# Nanobody replacements at the surface of a bacterial acylphosphatase

The target is a bacterial acylphosphatase, with this sequence: MPQLFTITGRVQGVGFRAFTKDVAEEIGIRGWVRNRADGSVEALADGDLDAFEARLRKGPPASRVEGVTRTPSDEPVGDGFAIRR

The binder is a 118-residue nanobody, which starts as: QVKLEESGGGLVQAGGSLRLSCAASGSLSSLSSVGWFRQAPGKEREFVADISIRRDITYYADSVKGRFTIYRDNYKNTVYLQMNSLKPEDTAVYYCNAFVLEEREKYWGQGTQVTVSS

Computed backbone of the complex, before any changes:
Amino acid sequence: MPQLFTITGRVQGVGFRAFTKDVAEEIGIRGWVRNRADGSVEALADGDLDAFEARLRKGPPASRVEGVTRTPSDEPVGDGFAIRR
Amino acid sequence: QVKLEESGGGLVQAGGSLRLSCAASGSLSSLSSVGWFRQAPGKEREFVADISIRRDITYYADSVKGRFTIYRDNYKNTVYLQMNSLKPEDTAVYYCNAFVLEEREKYWGQGTQVTVSS
Repeated sequence: MPQLFTITGRVQGVGFRAFTKDVAEEIGIRGWVRNRADGSVEALADGDLDAFEARLRKGPPASRVEGVTRTPSDEPVGDGFAIRR
Repeated sequence: QVKLEESGGGLVQAGGSLRLSCAASGSLSSLSSVGWFRQAPGKEREFVADISIRRDITYYADSVKGRFTIYRDNYKNTVYLQMNSLKPEDTAVYYCNAFVLEEREKYWGQGTQVTVSS
């Protein structure tokens, strides 16, 4: 079941979306990632979600992840993983 | 297509150590990630650790951080899980898992039993 992740902290302007796409592809996560206007990063993901969360909590070197939350989502996922607007 | 064979499980007292091995049938360089999951009786399979092959970066579940270390040997095409300071709650069947991005496929080993007695 896909889940919608919200990542908070110093997570925009630090390469977080590119990092998220790279790690998703390494473990086969399907979905997308985008920046939100409130400063958070949002990702829809399906796959090994606990492994994905562990990668998100580490983040890229310039980031400081303060929180990761997950909620179930009915939004369908396509193939692959994309950076989205 | 990729075969994974786990070994190194067994019975150990609490506080003890074990090293698990995951031998791949081909080169590790063809894999994007290799990791370990575990399943205790009556529970769902849970993430333990993995390593990004390209980045050589390791990731751990909070419950094992500081006690377990994942690492690889490219010559032997093997990924290891060093488990120290074992606790009874670490008792489970441990499964090796690999993802091949070019195929978009996950491969699982058959599992190796780890039993930690108090």

The site includes two helical stretches of the target, one bearing Glu25, Glu26 and Ile27, the other Asp50, Ala51, Ala54, Arg55 and Lys58, along with loop residues such as Gly28 and Asp48. Numbering runs sequentially along each chain and follows no antibody scheme. All structures here are modeled, so every effect on binding is a prediction, not a measurement. Each design is compared with the current lead, initially the starting nanobody.

## The CDR2 and CDR3 contacts

What happens with S52D? The binder's Ser52, in CDR2, forms a hydrogen bond with the target's Glu26.

Result: Predicted binding is sharply reduced, and the model cannot place the nanobody reliably. Aspartate probably sets one negative charge against another where a small, neutral hydroxyl could donate a hydrogen bond.

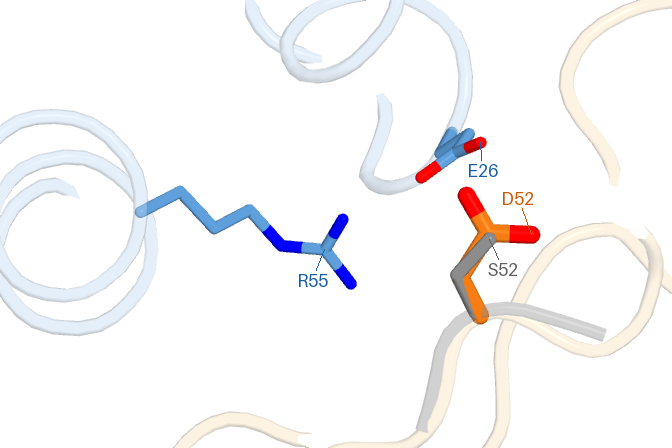
S52D is overlaid on the earlier pose near the target's Glu26 and Arg55, with the old side chain gray, the new one orange and target residues blue. These views use one predicted model apiece and draw its polar contacts as dashes; the description keeps to bonds found in a majority of the models.

How does L101N fare? The binder's Leu101, in CDR3, rests against the target's Glu25.

Result: This design is far less likely to bind, by the model, and has no dependable pose. Asparagine is similar in size but polar; the lost leucine contact alone does not explain so large a drop.

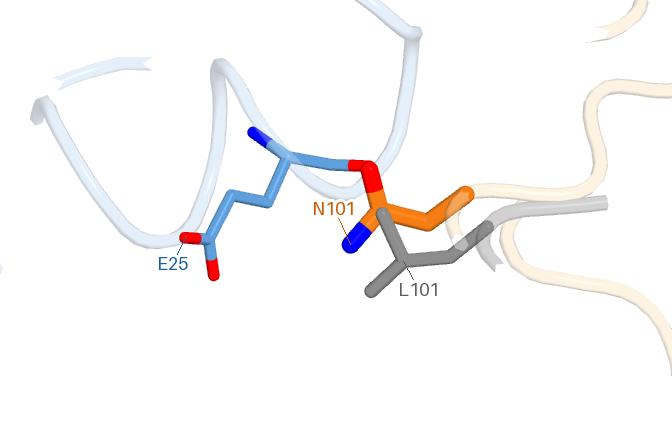
L101N is overlaid on the earlier pose beside the target's Glu25.

What does F99G do? The ring of the binder's Phe99, in CDR3, lies across the target's Glu26, Ile27 and Gly28.

Result: The replacement is expected to hurt badly, leaving the binding geometry uncertain. Glycine has no side chain to cover this patch, and its flexibility may also loosen the loop.

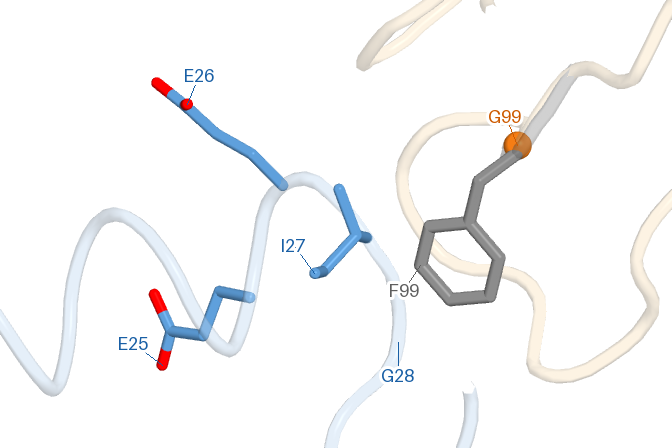
F99G is overlaid on the earlier pose with target residues Glu25 through Gly28.

What about K106H? The binder's Lys106, in CDR3, makes a salt bridge with the target's Asp48 and a hydrogen bond to the backbone of its Ile27.

Result: Predicted binding falls steeply, with no trustworthy arrangement of the chains. Histidine is shorter and mostly uncharged at neutral pH, so it probably cannot maintain the salt bridge.

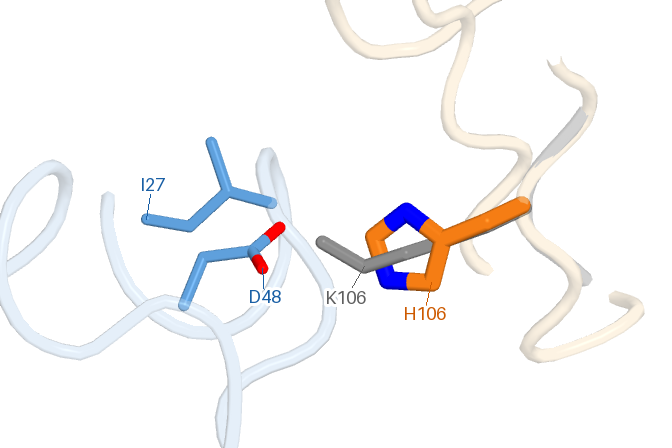
K106H is overlaid on the earlier pose near the target's Ile27 and Asp48.

Where does Y59R lead? The binder's Tyr59, in CDR2, lies against the target's Ala54, Arg55 and Lys58.

Result: The design is much less likely to bind, by the model, which settles on no pose. A broad ring suits alanine and the hydrocarbon stems of arginine and lysine. The replacement likely loses that fit while adding positive charge beside two basic residues.

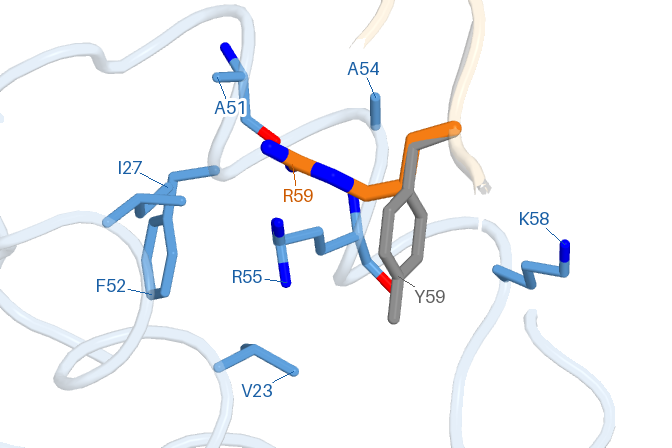
Y59R is overlaid on the earlier pose among target residues including Ala54, Arg55 and Lys58.

## CDR3 beside the contact surface

What is the effect of E105K? The binder's Glu105, in CDR3, has no consistent contact with the target.

Result: Predicted binding is improved, and this design becomes the current lead. Lys105 makes no lasting contact either, and the binder's Lys106 loses its hydrogen bond to the target's Ile27 backbone, so direct contacts do not explain the gain. Removing a negative charge may ease the approach to a site rich in acidic residues.

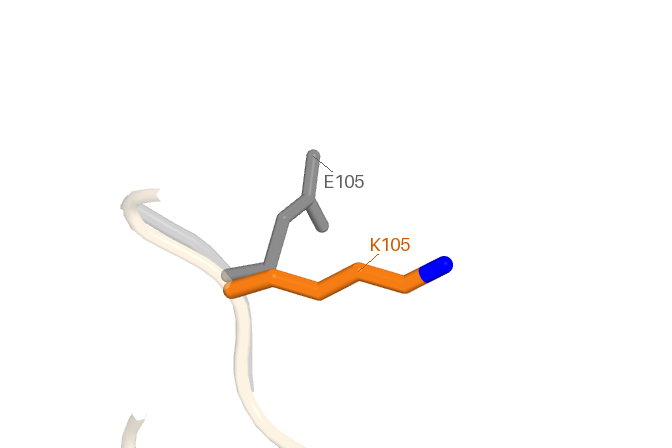
E105K is shown with no target residue close enough to draw.

## CDR2 and CDR1 against the helices

With Lys105 in place, what does S52R do? The binder's Ser52 still hydrogen-bonds to the target's Glu26.

Result: It is expected to hurt greatly, and no reliable complex emerges. Arginine could in principle pair with glutamate, but it is much longer than serine, and the target's Arg55 is nearby. With both charges faring poorly, the position seems to favor a small, neutral side chain.

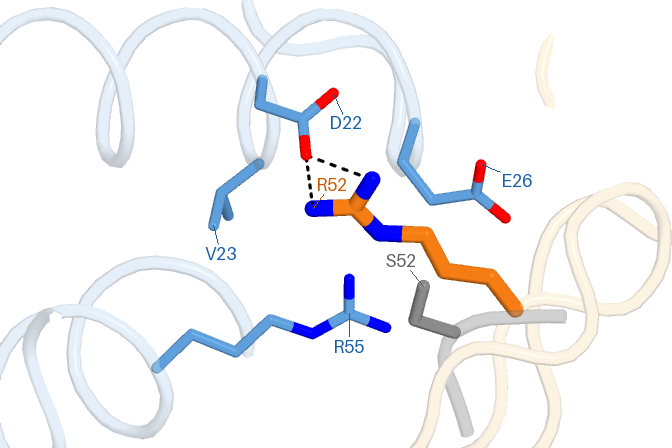
S52R is shown with the target's Asp22, Val23, Glu26 and Arg55.

How does the interface respond to D50W? The binder's Asp50, in CDR2, forms a salt bridge with the target's Arg55.

Result: Predicted binding is greatly reduced, and the pose becomes uncertain. Tryptophan removes the charge pairing and adds a bulky double ring, either of which could be responsible.

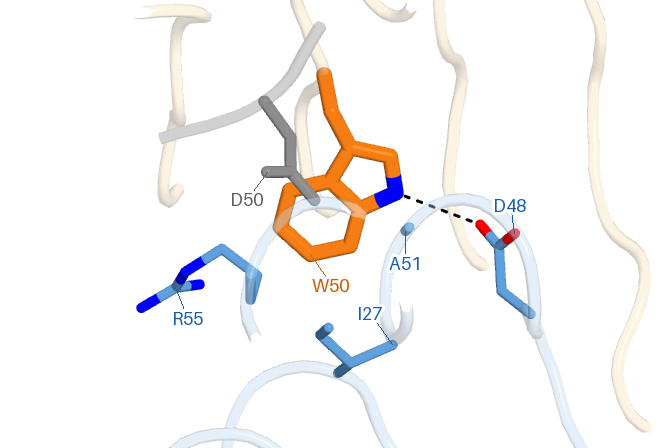
D50W is shown with the target's Ile27, Asp48, Ala51 and Arg55.

What follows from Y59H? Here another ring replaces the binder's tyrosine against the target's Ala54, Arg55 and Lys58.

Result: The model rates binding as far less likely and finds no convincing placement. Histidine's smaller, more polar ring probably covers this stretch of helix less well.

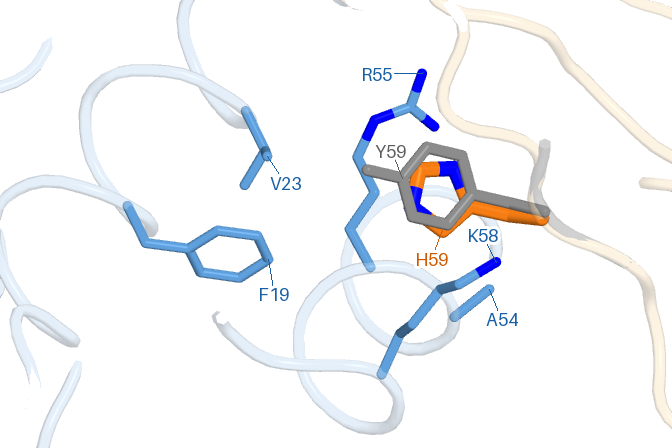
Y59H is overlaid on the earlier pose near target residues including Ala54, Arg55 and Lys58.

And S32D? The binder's Ser32, in CDR1, touches the target's Glu26 and hydrogen-bonds to its backbone.

Result: A large loss of binding is predicted, without a dependable pose. The added carboxylate would sit near the target's Glu25 and Glu26, making repulsion a plausible cause.

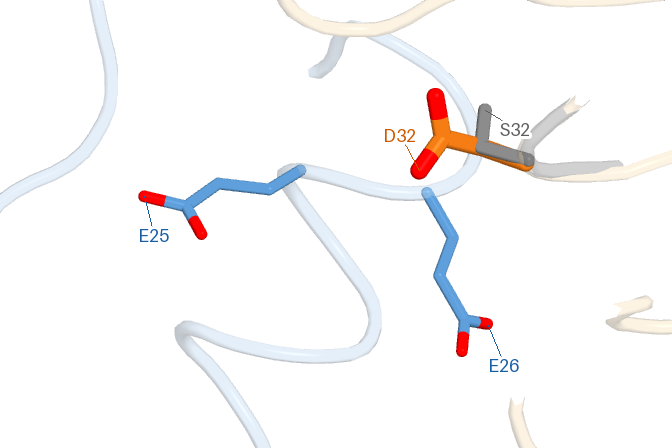
S32D is overlaid on the earlier pose beside the target's Glu25 and Glu26.

## Around the target's Glu25 and Glu26

How does L101N fare in the current lead, which carries E105K? The binder's Leu101 again rests against the target's Glu25.

Result: This time the replacement is expected to help, and the design takes over as the current lead. Asn101 keeps the Glu25 contact. Elsewhere, the binder's Ser32 loses its hydrogen bond to the target's Glu26 backbone, and its framework Phe47 no longer touches the target's Ala54. These changes do not explain the gain. Only residue 105 distinguishes this design from the earlier L101N design, so the predicted effect of a replacement can depend on its surroundings.

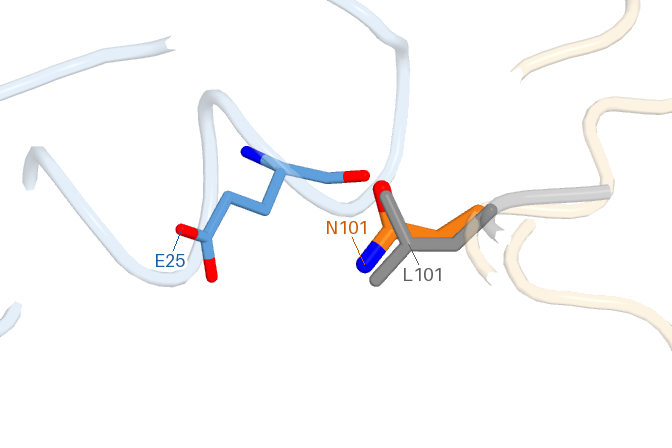
L101N is shown beside the target's Glu25.

What happens with S32Y + S52Y + R55F? All three original binder residues meet the target's Glu26: Ser32 by touch, Ser52 by a hydrogen bond and Arg55, in CDR2, by a salt bridge.

Result: Predicted binding drops heavily, and the model cannot position the binder with confidence. Three aromatic rings may crowd the glutamate while depriving it of polar partners, but no single replacement can be blamed.

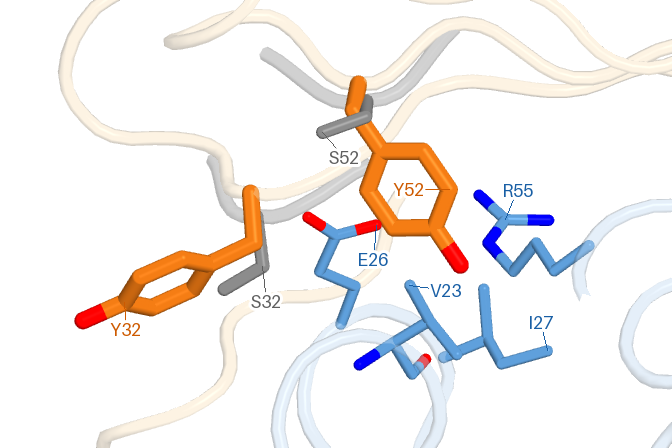
S52Y and S32Y are overlaid on the earlier pose with the target's Val23, Glu26, Ile27 and Arg55.

What about F99Y + E102S + K105Q, all in CDR3? The binder's Phe99 covers the target's Glu26, Ile27 and Gly28, while its Glu102 and Lys105 have no regular partners on the target.

Result: The design is more likely to bind, by the model, and becomes the current lead. Tyr99 covers the same three residues, Ser102 and Gln105 make no lasting contacts, and the binder's Ile57 loses touch with the target's Lys58. Keeping a ring while shedding another acidic side chain may suit this site, though the contributions cannot be separated. A positive charge at 105 appears dispensable in this combination.

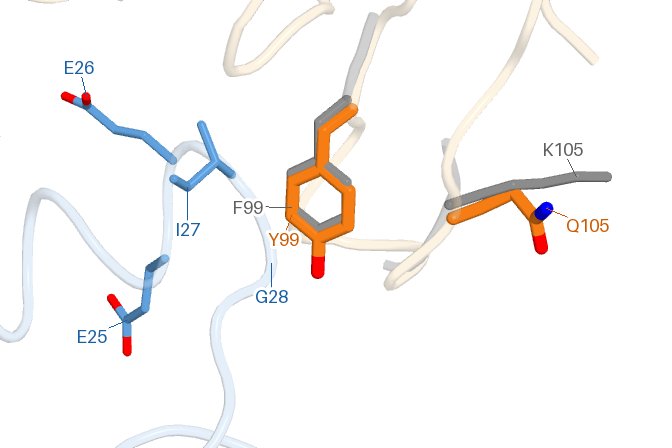
F99Y and K105Q are shown with target residues Glu25 through Gly28.

What does N101L do now? It restores the binder's original leucine where Asn101 touches the target's Glu25.

Result: Predicted binding is reduced, so the current lead keeps asparagine. Leucine still touches Glu25, and the binder's Ile57 regains its contact with the target's Lys58, so the contacts do not account for the decline. Asparagine is favored in both backgrounds tested without Glu105.

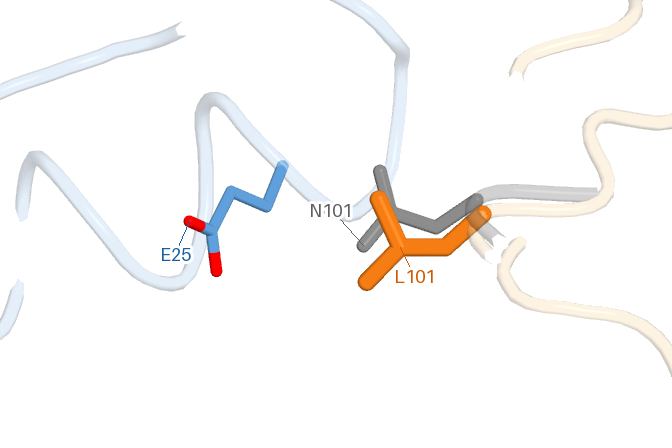
N101L is shown beside the target's Glu25.

## The Asp48 loop and the helical face

What comes of K106F? In the current lead, the binder's Lys106 forms a salt bridge with the target's Asp48.

Result: The replacement is expected to hurt severely, and no credible pose is found. Phenylalanine offers the carboxylate neither a positive charge nor a hydrogen bond donor. As with histidine, loss of the salt bridge is the likely cause.

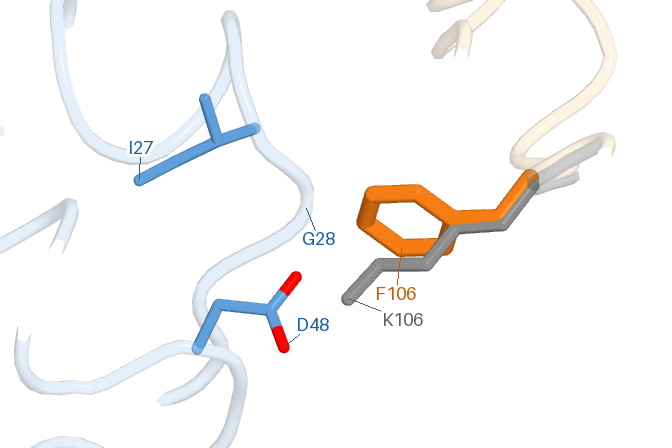
K106F is overlaid on the earlier pose with the target's Ile27, Gly28 and Asp48.

How does S32N + S33K + S52Q fare? These binder serines surround the target's Glu26: Ser32 touches it, Ser33 in CDR1 hydrogen-bonds to its backbone, and Ser52 also makes a hydrogen bond with it.

Result: Binding is far less likely, by the model, and the placement is unresolved. All three replacements are polar but larger than serine, which suggests that space is limited, although their individual effects are unknown.

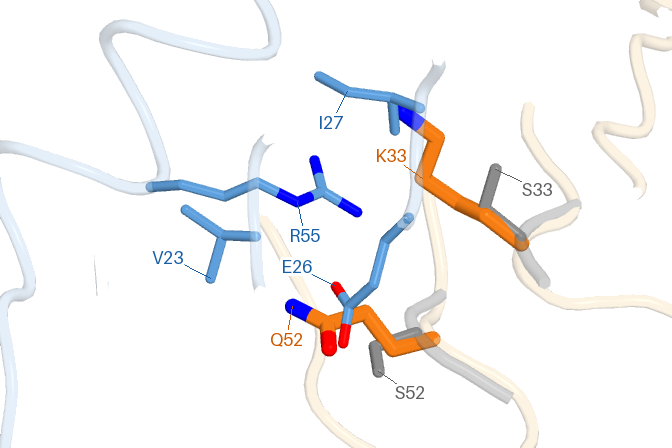
S33K and S52Q are overlaid on the earlier pose with the target's Val23, Glu26, Ile27 and Arg55.

What is the effect of Y59E? The binder's Tyr59 still lies along the target's Ala54, Arg55 and Lys58.

Result: Predicted binding is much reduced, with no reliable pose. Glutamate could pair with either basic residue, but that possibility apparently cannot make up for the ring's broad contact.

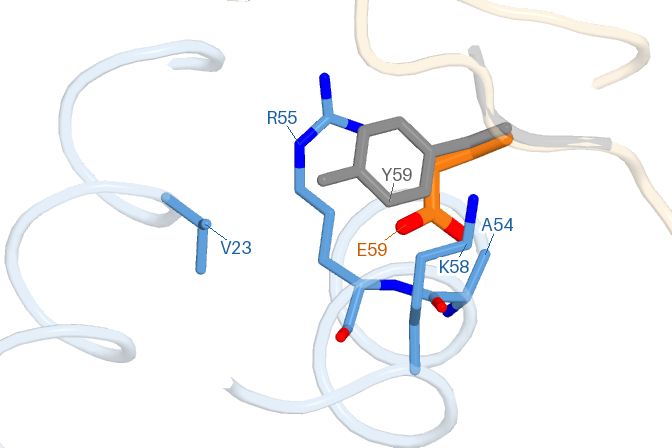
Y59E is overlaid on the earlier pose with the target's Val23, Ala54, Arg55 and Lys58.

And Y59D, which puts a shorter acid in place of the binder's tyrosine against the same three target residues?

Result: This too is expected to hurt greatly, and the complex is left undefined. Aspartate offers even less surface than glutamate. All four replacements of Tyr59 suggest that size and nonpolar contact matter more here than charge.

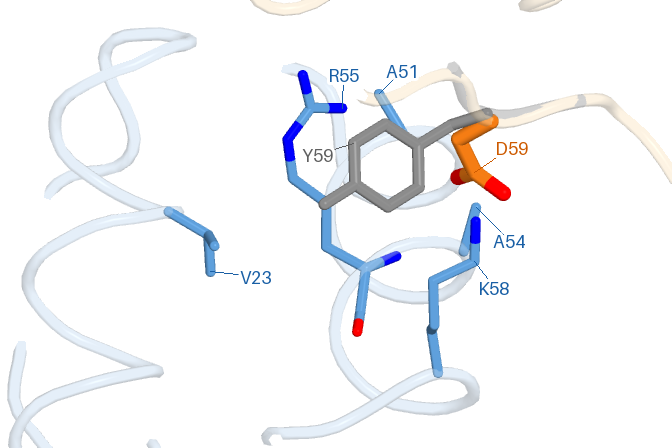
Y59D is overlaid on the earlier pose near target residues including Ala54, Arg55 and Lys58.

## The interface as a whole

The best design carries F99Y + L101N + E102S + E105Q relative to the start, all in CDR3. Its modeled interface is confident, and its predicted binding is greatly improved.

Its sequence is: QVKLEESGGGLVQAGGSLRLSCAASGSLSSLSSVGWFRQAPGKEREFVADISIRRDITYYADSVKGRFTIYRDNYKNTVYLQMNSLKPEDTAVYYCNAYVNSERQKYWGQGTQVTVSS

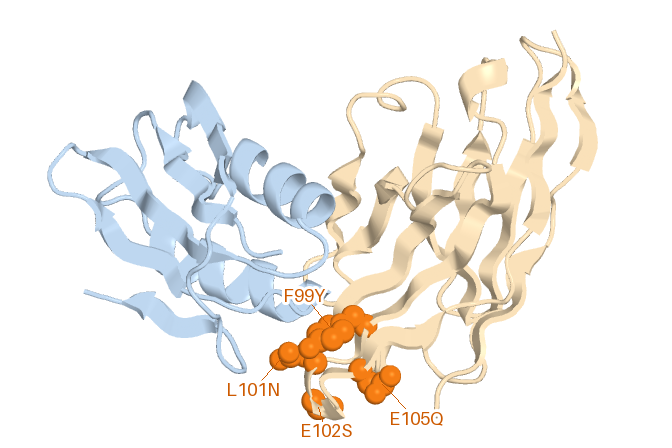
The whole final complex shows the target in pale blue and the binder in pale orange, with side chains that differ from the start as orange spheres.

What does this target want from a binder? Around the target's Glu26, the predictions favor small, neutral side chains: Ser32 and Ser52, with Ser33 tested only in combination. The binder's Arg55 supplies a salt bridge to that glutamate, despite lying near the target's own Arg55. The predictions also favor keeping two other charge pairs, binder Asp50 with target Arg55 and binder Lys106 with target Asp48.

Large aromatic rings are favored at two binder positions: tyrosine at 59, against the target's Ala54, Arg55 and Lys58, and phenylalanine or tyrosine at 99, over its Glu26, Ile27 and Gly28. The binder's framework Phe37 and Phe47 and the backbone of Thr58 also contribute contacts, but these positions are untested.

In the rest of CDR3, the predictions favor replacing Glu105 and, with that done, placing asparagine at 101. Serine at 102 is supported only as part of a combination. They argue against acids or bulky side chains in place of the serines around the target's Glu26, against breaking the salt bridges at binder positions 50 and 106, and against giving up either large ring, even for a seemingly complementary charge at 59.